Mutating an antibody against a Methylorubrum DUF6894 protein

The target was a DUF6894 domain-containing protein from Methylorubrum, and the sequence used may represent a single domain of it. The site combined one face of a helix with a neighbouring strand and loops. The binder was an antibody Fv, made of heavy and light variable domains.

Target sequence: MPRYFFDVEDGDRTVDEVGMELEGPRAAAVEAMKTLLEIGRFEVVIKDERRLTGVVRDESGKSVYRTEMAIEADWIINDGQARVPA

Starting antibody: VH: QVQLVQSGAEVKKPGSSVKVSCKASGGTFSFFYVGWVRQAPGQGLEWVGSVFPAKGTANYARKFQGRVTITADKSSNIAYMELTSLRFEDTAVYYCARGYQSVEKRKKGNYYGFFDVWGQGTTVTVSS VL: QSALTQPPSASGSPGQSVTISCTGTYNNIGKTNGVSWYQQHAGKVPKLMIFEVNLRPSGVPDRFSGSKSGNTASLTVSGLQAEDEADYYCSSVDISLNAVVFGGGTKLTVL

The predicted pose of the binder on its target:
């Protein structure tokens, strides 16, 4: 089976040096999305990380898939009660 | 939901070896680490070692250095711990656990943090 | 002997608060925000209660809280309930050893 490598970026890149054998690029894309969601549930609360990027590389080192997780959040402020919680 | 399922109980003689497996289902080891933590009867938790599969590197507690090998196969989602030259005091429940360390700390070379999912444990009994 | 020092036992009555301490060094508690706490009921596997000093995983009640001051981390269980009776372990990463360390455990009894 082909081997794919999953990198995570949050300003800098964490490189996957081992990779994973998968049936093809669609399976690799699904795995990348699942991994980013798993990482995201910790990164959001640890450092308020709102944007993570995953990149899939094939055996030749070529990037073949990119996925991004982003959270957009804002406080809803009513007139006369305009205070952002701490 | 990620679950970790470990291989069955082992009874071993002093001087022999044991290899315990840990399979993840419903999730992956990618960009998580796998650790092994043991608990002797009536005792506390003791870290044996961990592996970070994306780097293919492992680190071990000093007291186990030279007797333990921890590996992970990302394609099968199976991790292994092999402990050699078994002694009576190695009698314990051995847990595998999936762990996480933040991206920022990993960039600084710090791969190990907290354990979020634990296996059911594997009892290893060393007796003559 | 454990790298992190916990009291061997703690107790409280239902509805009270109990605090369990975890004392280490600059390299394993003071310098880092990597402290975690695990609950283990008799005969059960450990469960993560607190990570990164004071964060709770989904499903952990907010009556469990964590804090740190200097080289000492603390777990506080407020509104104590019978099911809180368990062993509690602190854990952290020792930066100088690049190793996970555990406390010796605290047996929490609900009176």
């Amino acid at each position: 089976m082909p081997r794919y490598f999953f990198d995570v970026e949050d300003g800098d890149r964490t490189v996957d040096e081992v990779g994973m054998e998968l049936e093809g690029p669609r399976a690799a894309a699904v795995e990348a999305m699942k991994t980013l969601l798993e990482i995201g549930r910790f990164e959001v609360v640890i450092k308020d990380e709102r944007r993570l990027t995953g990149v899939v590389r094939d055996e030749s080192g070529k990037s073949v898939y990119r996925t991004e997780m982003a959270i957009e959040a804002d406080w809803i402020i009513n007139d006369g009660q305009a205070r952002v919680p701490a | 939901q990620v679950q970790l399922v470990q291989s069955g109980a082992e009874v071993k003689k002093p001087g022999s070896s044991v290899k315990v497996s840990c399979k993840a289902s419903g999730g992956t080891f990618s960009f998580f680490y796998v650790g092994w933590v043991r608990q002797a009867p009536g005792q506390g938790l003791e870290w044996v070692g961990s592996v970070f599969p994306a780097k293919g590197t492992a680190n071990y507690a000093r007291k186990f250095q030279g007797r333990v090998t921890i590996t992970a196969d990302k394609s099968s989602n199976i991790a292994y711990m092999e402990l050699t030259s078994l002694r009576f005091e190695d009698t314990a429940v051995y847990y595998c656990a999936r762990g996480y360390q933040s991206v920022e700390k990993r960039k600084k070379g710090n791969y190990y943090g907290f354990f979020d999912v634990w296996g059911q444990g594997t009892t290893v009994t060393v007796s003559s | 002997q454990s790298a992190l020092t916990q009291p061997p036992s703690a107790s409280g009555s239902p509805g009270q608060s109990v605090t369990i301490s975890c004392t280490g060094t600059y390299n394993n508690i003071g310098k880092t925000n990597g402290v975690s706490w695990y609950q283990q009921h008799a005969g059960k596997v450990p469960k993560l209660m607190i990570f990164e000093v004071n964060l709770r995983p989904s499903g952990v009640p907010d009556r469990f809280s964590g804090s740190k001051s200097g080289n000492t981390a603390s777990l506080t269980v407020s509104g104590l309930q019978a099911e809180d009776e368990a062993d509690y372990y602190c854990s952290s990463v020792d930066i100088s050893l690049n190793a996970v360390v555990f406390g010796g455990g605290t047996k929490l009894t609900v009176l």

Along the helix, the target offered hydrophobic Ile39, Phe42, Val45 and Ile46 among polar Glu31, Thr35, Glu38, Arg41 and Glu43. Beside it lay Phe6 and Val8 on the strand, and an acidic stretch from Asp10 to Glu21. Antibody residues are labelled heavy or light and numbered sequentially along each chain; unlabelled residues belong to the target.

All structures and binding effects here are computed estimates, which only experiments could confirm. Each variant was made from, and compared with, the best design so far, called the template.

Variant 1 combined heavy T28S, F32W and A54Y. In CDR-H1, heavy Thr28 had hydrogen-bonded to Glu31, and heavy Phe32 had rested against Glu38 and Phe42. In CDR-H2, heavy Ala54 had paired its backbone with Glu17 and Val18. The variant ranked far worse and was dropped. It could not be placed reliably on the target. The larger rings may have crowded the interface, but no single mutation could be blamed.

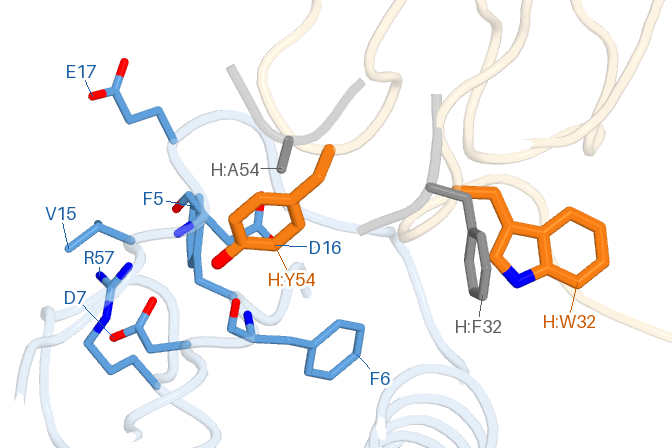
Heavy A54Y and F32W laid onto the earlier pose, with target Phe6, Val15, Asp16 and Glu17; old side chains are gray, new ones orange and target residues blue. Throughout, dashed lines are the polar contacts of just the one model drawn; some don't hold up in repeat predictions, and the text doesn't count them.

Variant 2 made heavy S30N in CDR-H1, where the serine had only grazed Met20 and Thr35. It ranked better and became the template. The asparagine packed against Phe6 and Thr35 and hydrogen-bonded to Thr35. Heavy Thr28 gained contact with Glu38, while heavy Phe31 lost Thr35. The amide probably supplied useful reach while staying polar enough for this edge of the helix.

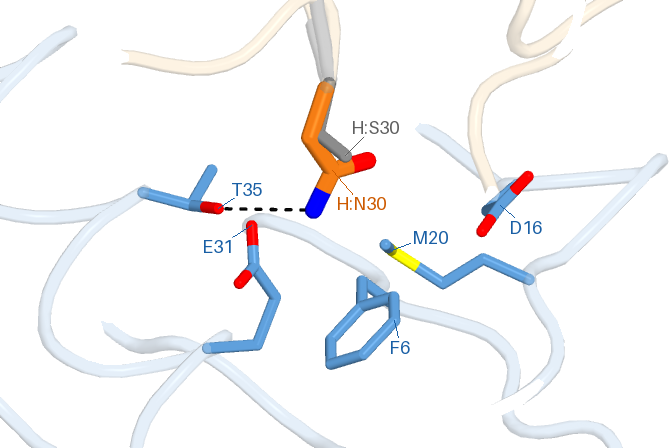
Heavy S30N with target Phe6, Met20, Glu31 and Thr35.

Variant 3 added a hydroxyl through heavy A54S. In the template, the alanine's backbone had bonded to that of Glu17. The mutation was predicted to stabilize the complex, so it was carried forward. Serine kept that bond, restored the pairing with Val18 and packed against Asp16, which heavy Phe31 no longer did. A small polar side chain plausibly suited this acidic loop while letting the backbones stay close.

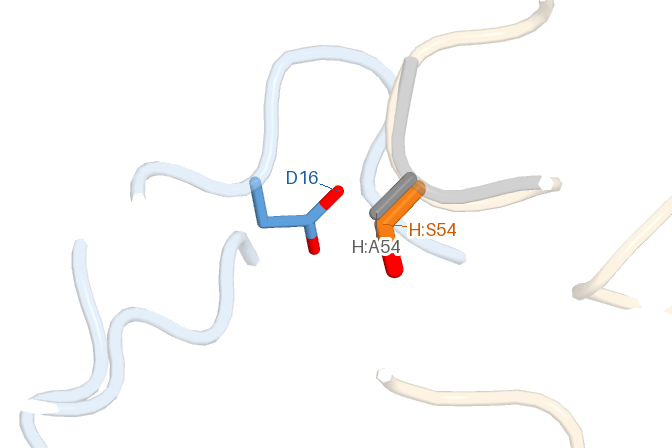
Heavy A54S beside target Asp16.

Variant 4 brought together heavy G27A, N30G and S102G. Heavy Gly27 had brushed Lys34 and Glu38, heavy Asn30 had hydrogen-bonded to Glu31 and Thr35, and heavy Ser102 in CDR-H3 had leaned on Ile46. The set was computed to be unfavorable and was discarded. Heavy Ala27 and Gly30 made no lasting contact, heavy Gly102 merely grazed Glu43, and heavy Thr28 traded Glu31 and Glu38 for Met20. Removing contacting side chains was a likely cost, though the mutations' effects could not be separated.

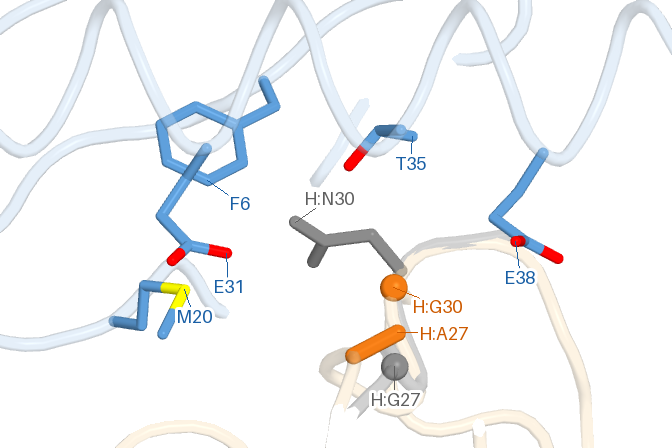
Heavy N30G and G27A with target Phe6, Glu31, Thr35 and Glu38.

Variant 5 carried heavy F32E, replacing a ring that had lain against Glu38, Ile39 and Phe42. It was predicted to impair binding severely, and the template stayed. No dependable binding arrangement emerged. Glutamate would have put a negative charge beside Glu38 and removed cover from a hydrophobic patch, either of which could explain the loss.

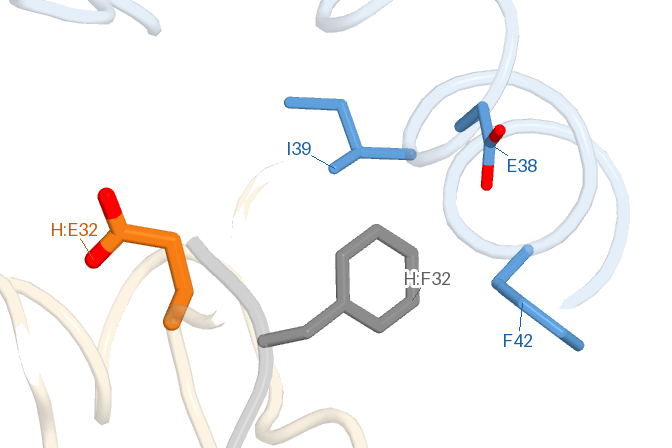
Heavy F32E laid onto the earlier pose, with target Glu38, Ile39 and Phe42.

Variant 6 introduced light P57L in CDR-L2, where the proline had made no sustained contact. The mutation was predicted to be harmless but offered no gain, and was not adopted. Leucine just reached Arg41 and Phe42, probably too lightly to matter.

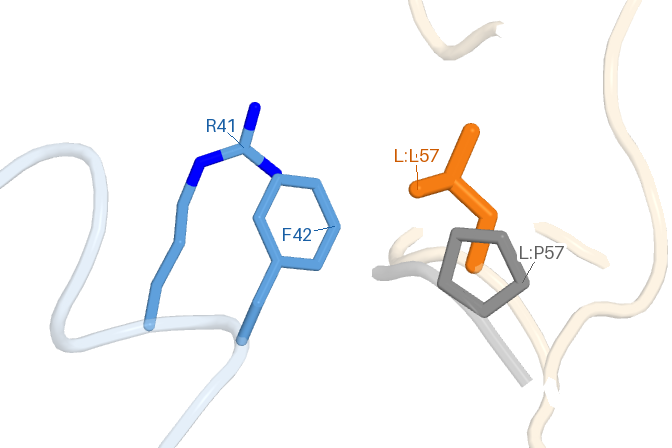
Light P57L with target Arg41 and Phe42.

Variant 7 made heavy Y100I in CDR-H3. The tyrosine had covered Ile39, Phe42 and Glu43 and hydrogen-bonded to Glu43. This design ranked worse and was set aside. Isoleucine retained Ile39 and Phe42 but lost Glu43. Heavy Phe31 and Phe32 also shed some packing, despite gains elsewhere, including a salt bridge from heavy Arg106 to Asp10. Tyrosine seemed to fit because it offered both a ring for the hydrophobic surface and a hydroxyl for the adjacent acid.

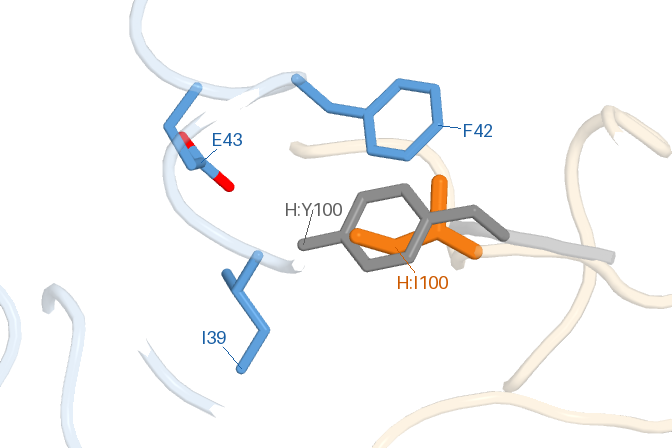
Heavy Y100I with target Ile39, Phe42 and Glu43.

Variant 8 put heavy N30F in place of the asparagine bonded to Glu31 and Thr35. It was computed to be strongly unfavorable and was rejected. The ring packed against Phe6, Asp16 and Thr35, but phenylalanine's side chain cannot make the amide's hydrogen bonds. Heavy Thr28 also lost its Glu31 bond and its packing on Glu38. Added bulk apparently disturbed the polar network more than it helped.

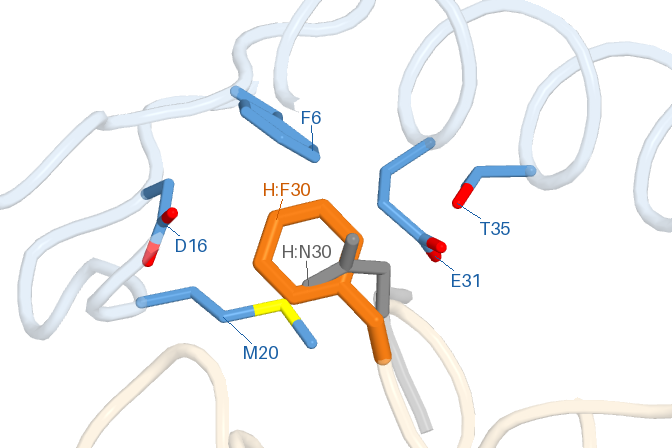
Heavy N30F with target Phe6, Asp16, Glu31 and Thr35.

Variant 9 tested heavy F114Y, at a CDR-H3 ring that had sat against Phe42. The predicted destabilization was large, leaving the template in place. The complex could not be modelled with confidence, so contacts gave no explanation. Perhaps the extra hydroxyl lacked room or a bonding partner.

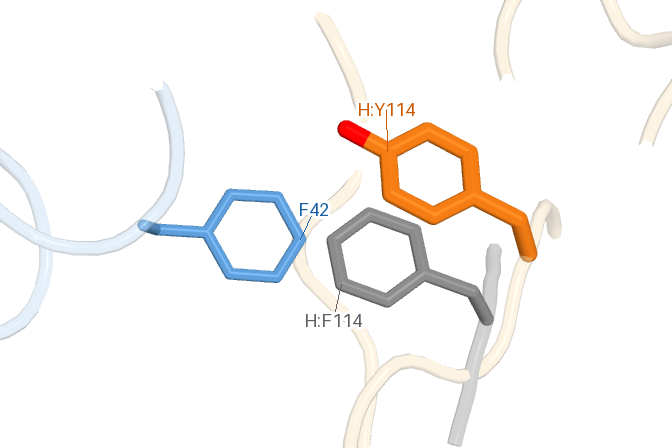
Heavy F114Y with target Phe42.

Variant 10 used heavy N30S to restore the original serine where asparagine had bonded to Glu31 and Thr35. It ranked worse, and asparagine was retained. Serine touched Thr35 but made neither hydrogen bond, and heavy Lys74 lost contact with Gly19. Together with the glycine and phenylalanine variants, this suggested that the position needed both moderate reach and a polar tip.

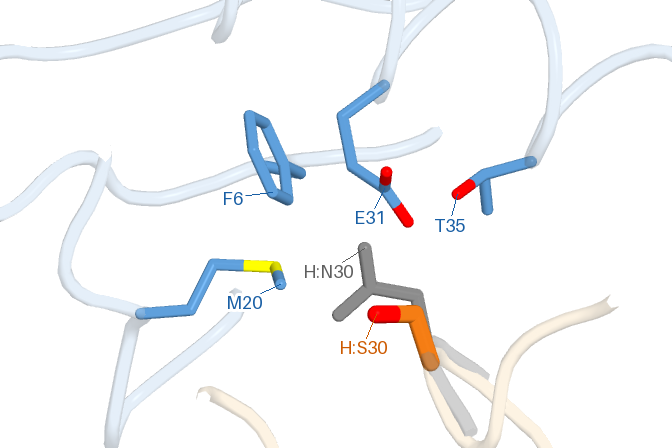
Heavy N30S with target Phe6, Glu31 and Thr35.

Variant 11 removed a charge with heavy R98Q. This CDR-H3 arginine had formed a salt bridge with Glu38. The mutation was predicted to be harmful and was not kept. The shorter, neutral glutamine had no stable contact with the target. A new bond from the heavy Gly27 backbone to Lys34, and packing of heavy Phe31 on Asp16, apparently did not make up for the lost ion pair.

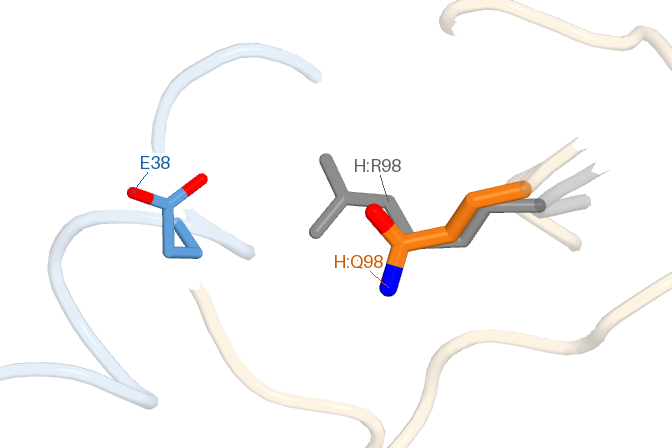
Heavy R98Q with target Glu38.

Variant 12 made heavy T28Y. The threonine had hydrogen-bonded to Glu31, packed against Glu38 and bonded to it through its own backbone. The design ranked far worse and went no further. Tyrosine spread over Phe6, Met20, Glu31, Ala32 and Thr35, but the old hydrogen bonds disappeared. Heavy Asn30 lost its Glu31 bond and Thr35 packing, and heavy Ser54 its pairing with Val18. The large ring probably shifted the antibody away from these polar partners.

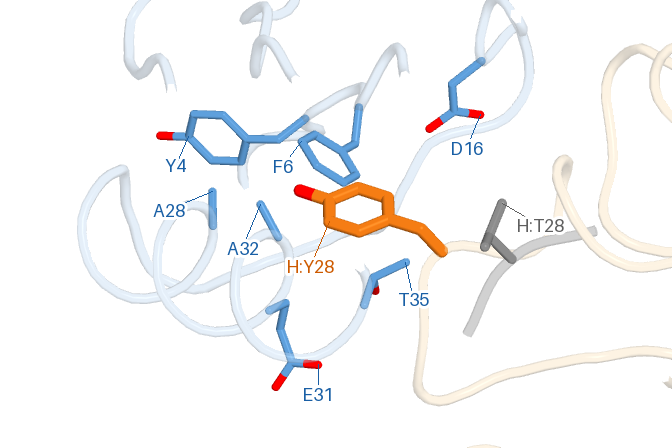
Heavy T28Y, with the old binder laid onto the new pose, beside target Phe6, Glu31, Ala32 and Thr35.

Variant 13 carried light F51Y, at a framework ring that had contacted Phe42, Val45 and Ile46. It ranked about the same, so the template was unchanged. Tyrosine held on to Phe42 and Ile46 but not Val45. The ring presumably did the main work, and the hydroxyl found no partner on the target.

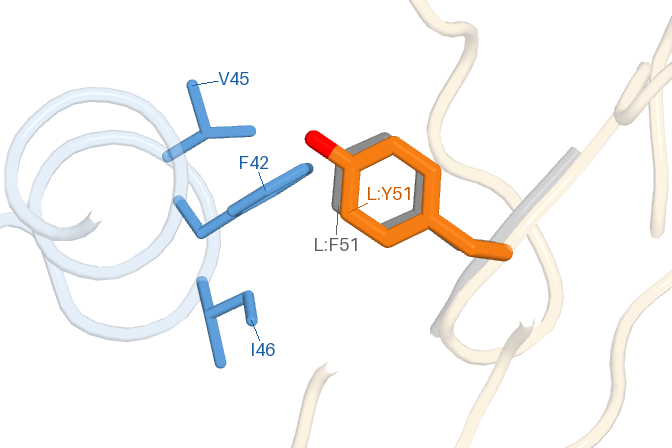
Light F51Y with target Phe42, Val45 and Ile46.

Variant 14 combined heavy F31V, heavy P53L and light E52D. Heavy Phe31 had packed on Phe6, Asp7, Val8 and Thr14, heavy Pro53 had skimmed Val18, and light Glu52 had touched Ile46. The combination was predicted to impair binding greatly and was discarded. It yielded no trustworthy pose. Losing the ring over the strand, reshaping CDR-H2 or shortening the light-chain acid could each have contributed.

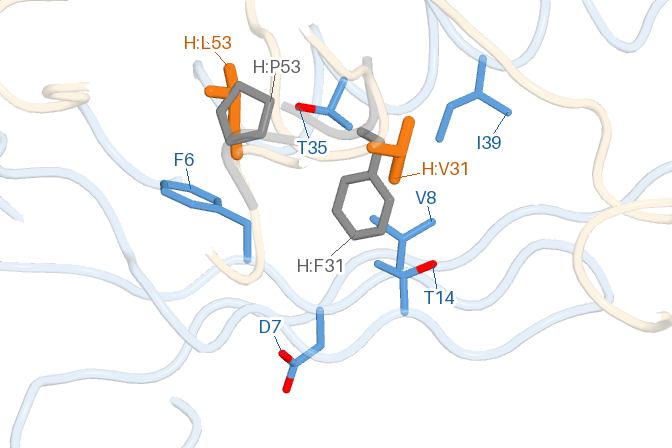
Heavy F31V and P53L with target Phe6, Asp7, Val8 and Thr14.

Variant 15 combined heavy F31Y, heavy D116E and light P57L. Heavy Phe31 had covered Phe6, Asp7, Val8 and Thr14, heavy Asp116 in CDR-H3 had touched Phe42, and light Pro57 had stood clear. The set was predicted to improve binding and became the template. Heavy Tyr31 packed on Phe6, Val8, Thr14 and Asp16 and hydrogen-bonded to the backbones of Phe6, Thr14 and Asp16. Heavy Glu116 kept Phe42 and regained a salt bridge to Arg41 seen in the starting design. Light Leu57 only brushed Phe42, and heavy Ser54 lost its Val18 pairing. Since light P57L alone had been neutral, the new polar contacts were the likelier cause, though neither heavy mutation was tested separately.

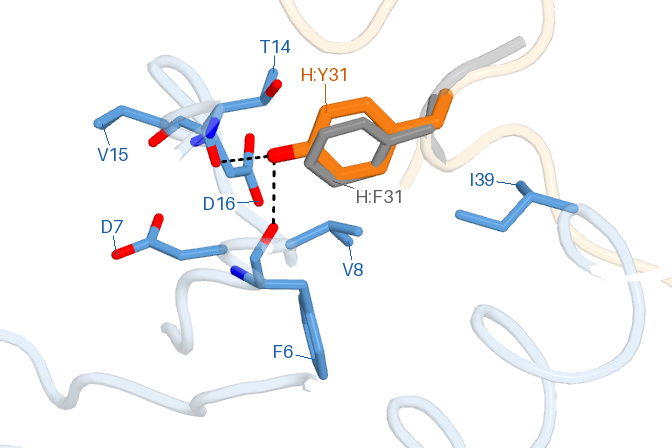
Heavy F31Y with target Phe6, Val8, Thr14 and Asp16.

That variant was the best overall. It carried heavy S30N, F31Y, A54S and D116E plus light P57L, ranked far better than the start, and had a confidently predicted interface.

Final antibody: VH: QVQLVQSGAEVKKPGSSVKVSCKASGGTFNYFYVGWVRQAPGQGLEWVGSVFPSKGTANYARKFQGRVTITADKSSNIAYMELTSLRFEDTAVYYCARGYQSVEKRKKGNYYGFFEVWGQGTTVTVSS VL: QSALTQPPSASGSPGQSVTISCTGTYNNIGKTNGVSWYQQHAGKVPKLMIFEVNLRLSGVPDRFSGSKSGNTASLTVSGLQAEDEADYYCSSVDISLNAVVFGGGTKLTVL

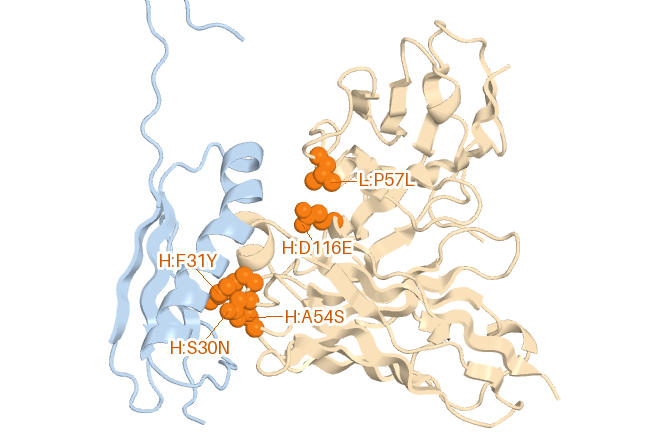
The whole final complex, with the target pale blue, the binder pale orange and side chains that differ from the start as orange spheres.

For this target, the predictions favor a hydrophobic cover over Ile39, Phe42, Val45 and Ile46. It came from phenylalanines at heavy 32 and 114, tyrosine at heavy 100 (which also bonded to Glu43), either phenylalanine or tyrosine at light 51, and light Leu55. Over Phe6 and Val8, they favor an aromatic ring at heavy 31, possibly best as a tyrosine that can bond to the target's backbone.

Around that cover, they favor compact polar residues: threonine at heavy 28 and asparagine at heavy 30 for Glu31 and Thr35, and serine at heavy 54 beside Asp16 and Glu17. Charges are best paired, with arginine at heavy 98 facing Glu38. The final model also matched heavy Glu116 with Arg41, heavy Glu104 with Lys47, heavy Lys74 with Asp16 and heavy Lys107 with Asp12, though these pairs were not tested individually.

The predictions argue against large rings at heavy 28 or 30, an acid at heavy 32, a hydroxyl on the heavy 114 ring, and giving up the polar contacts of heavy 30, 98 or 100. Extra packing did not pay when it came at the expense of well-placed hydrogen bonds.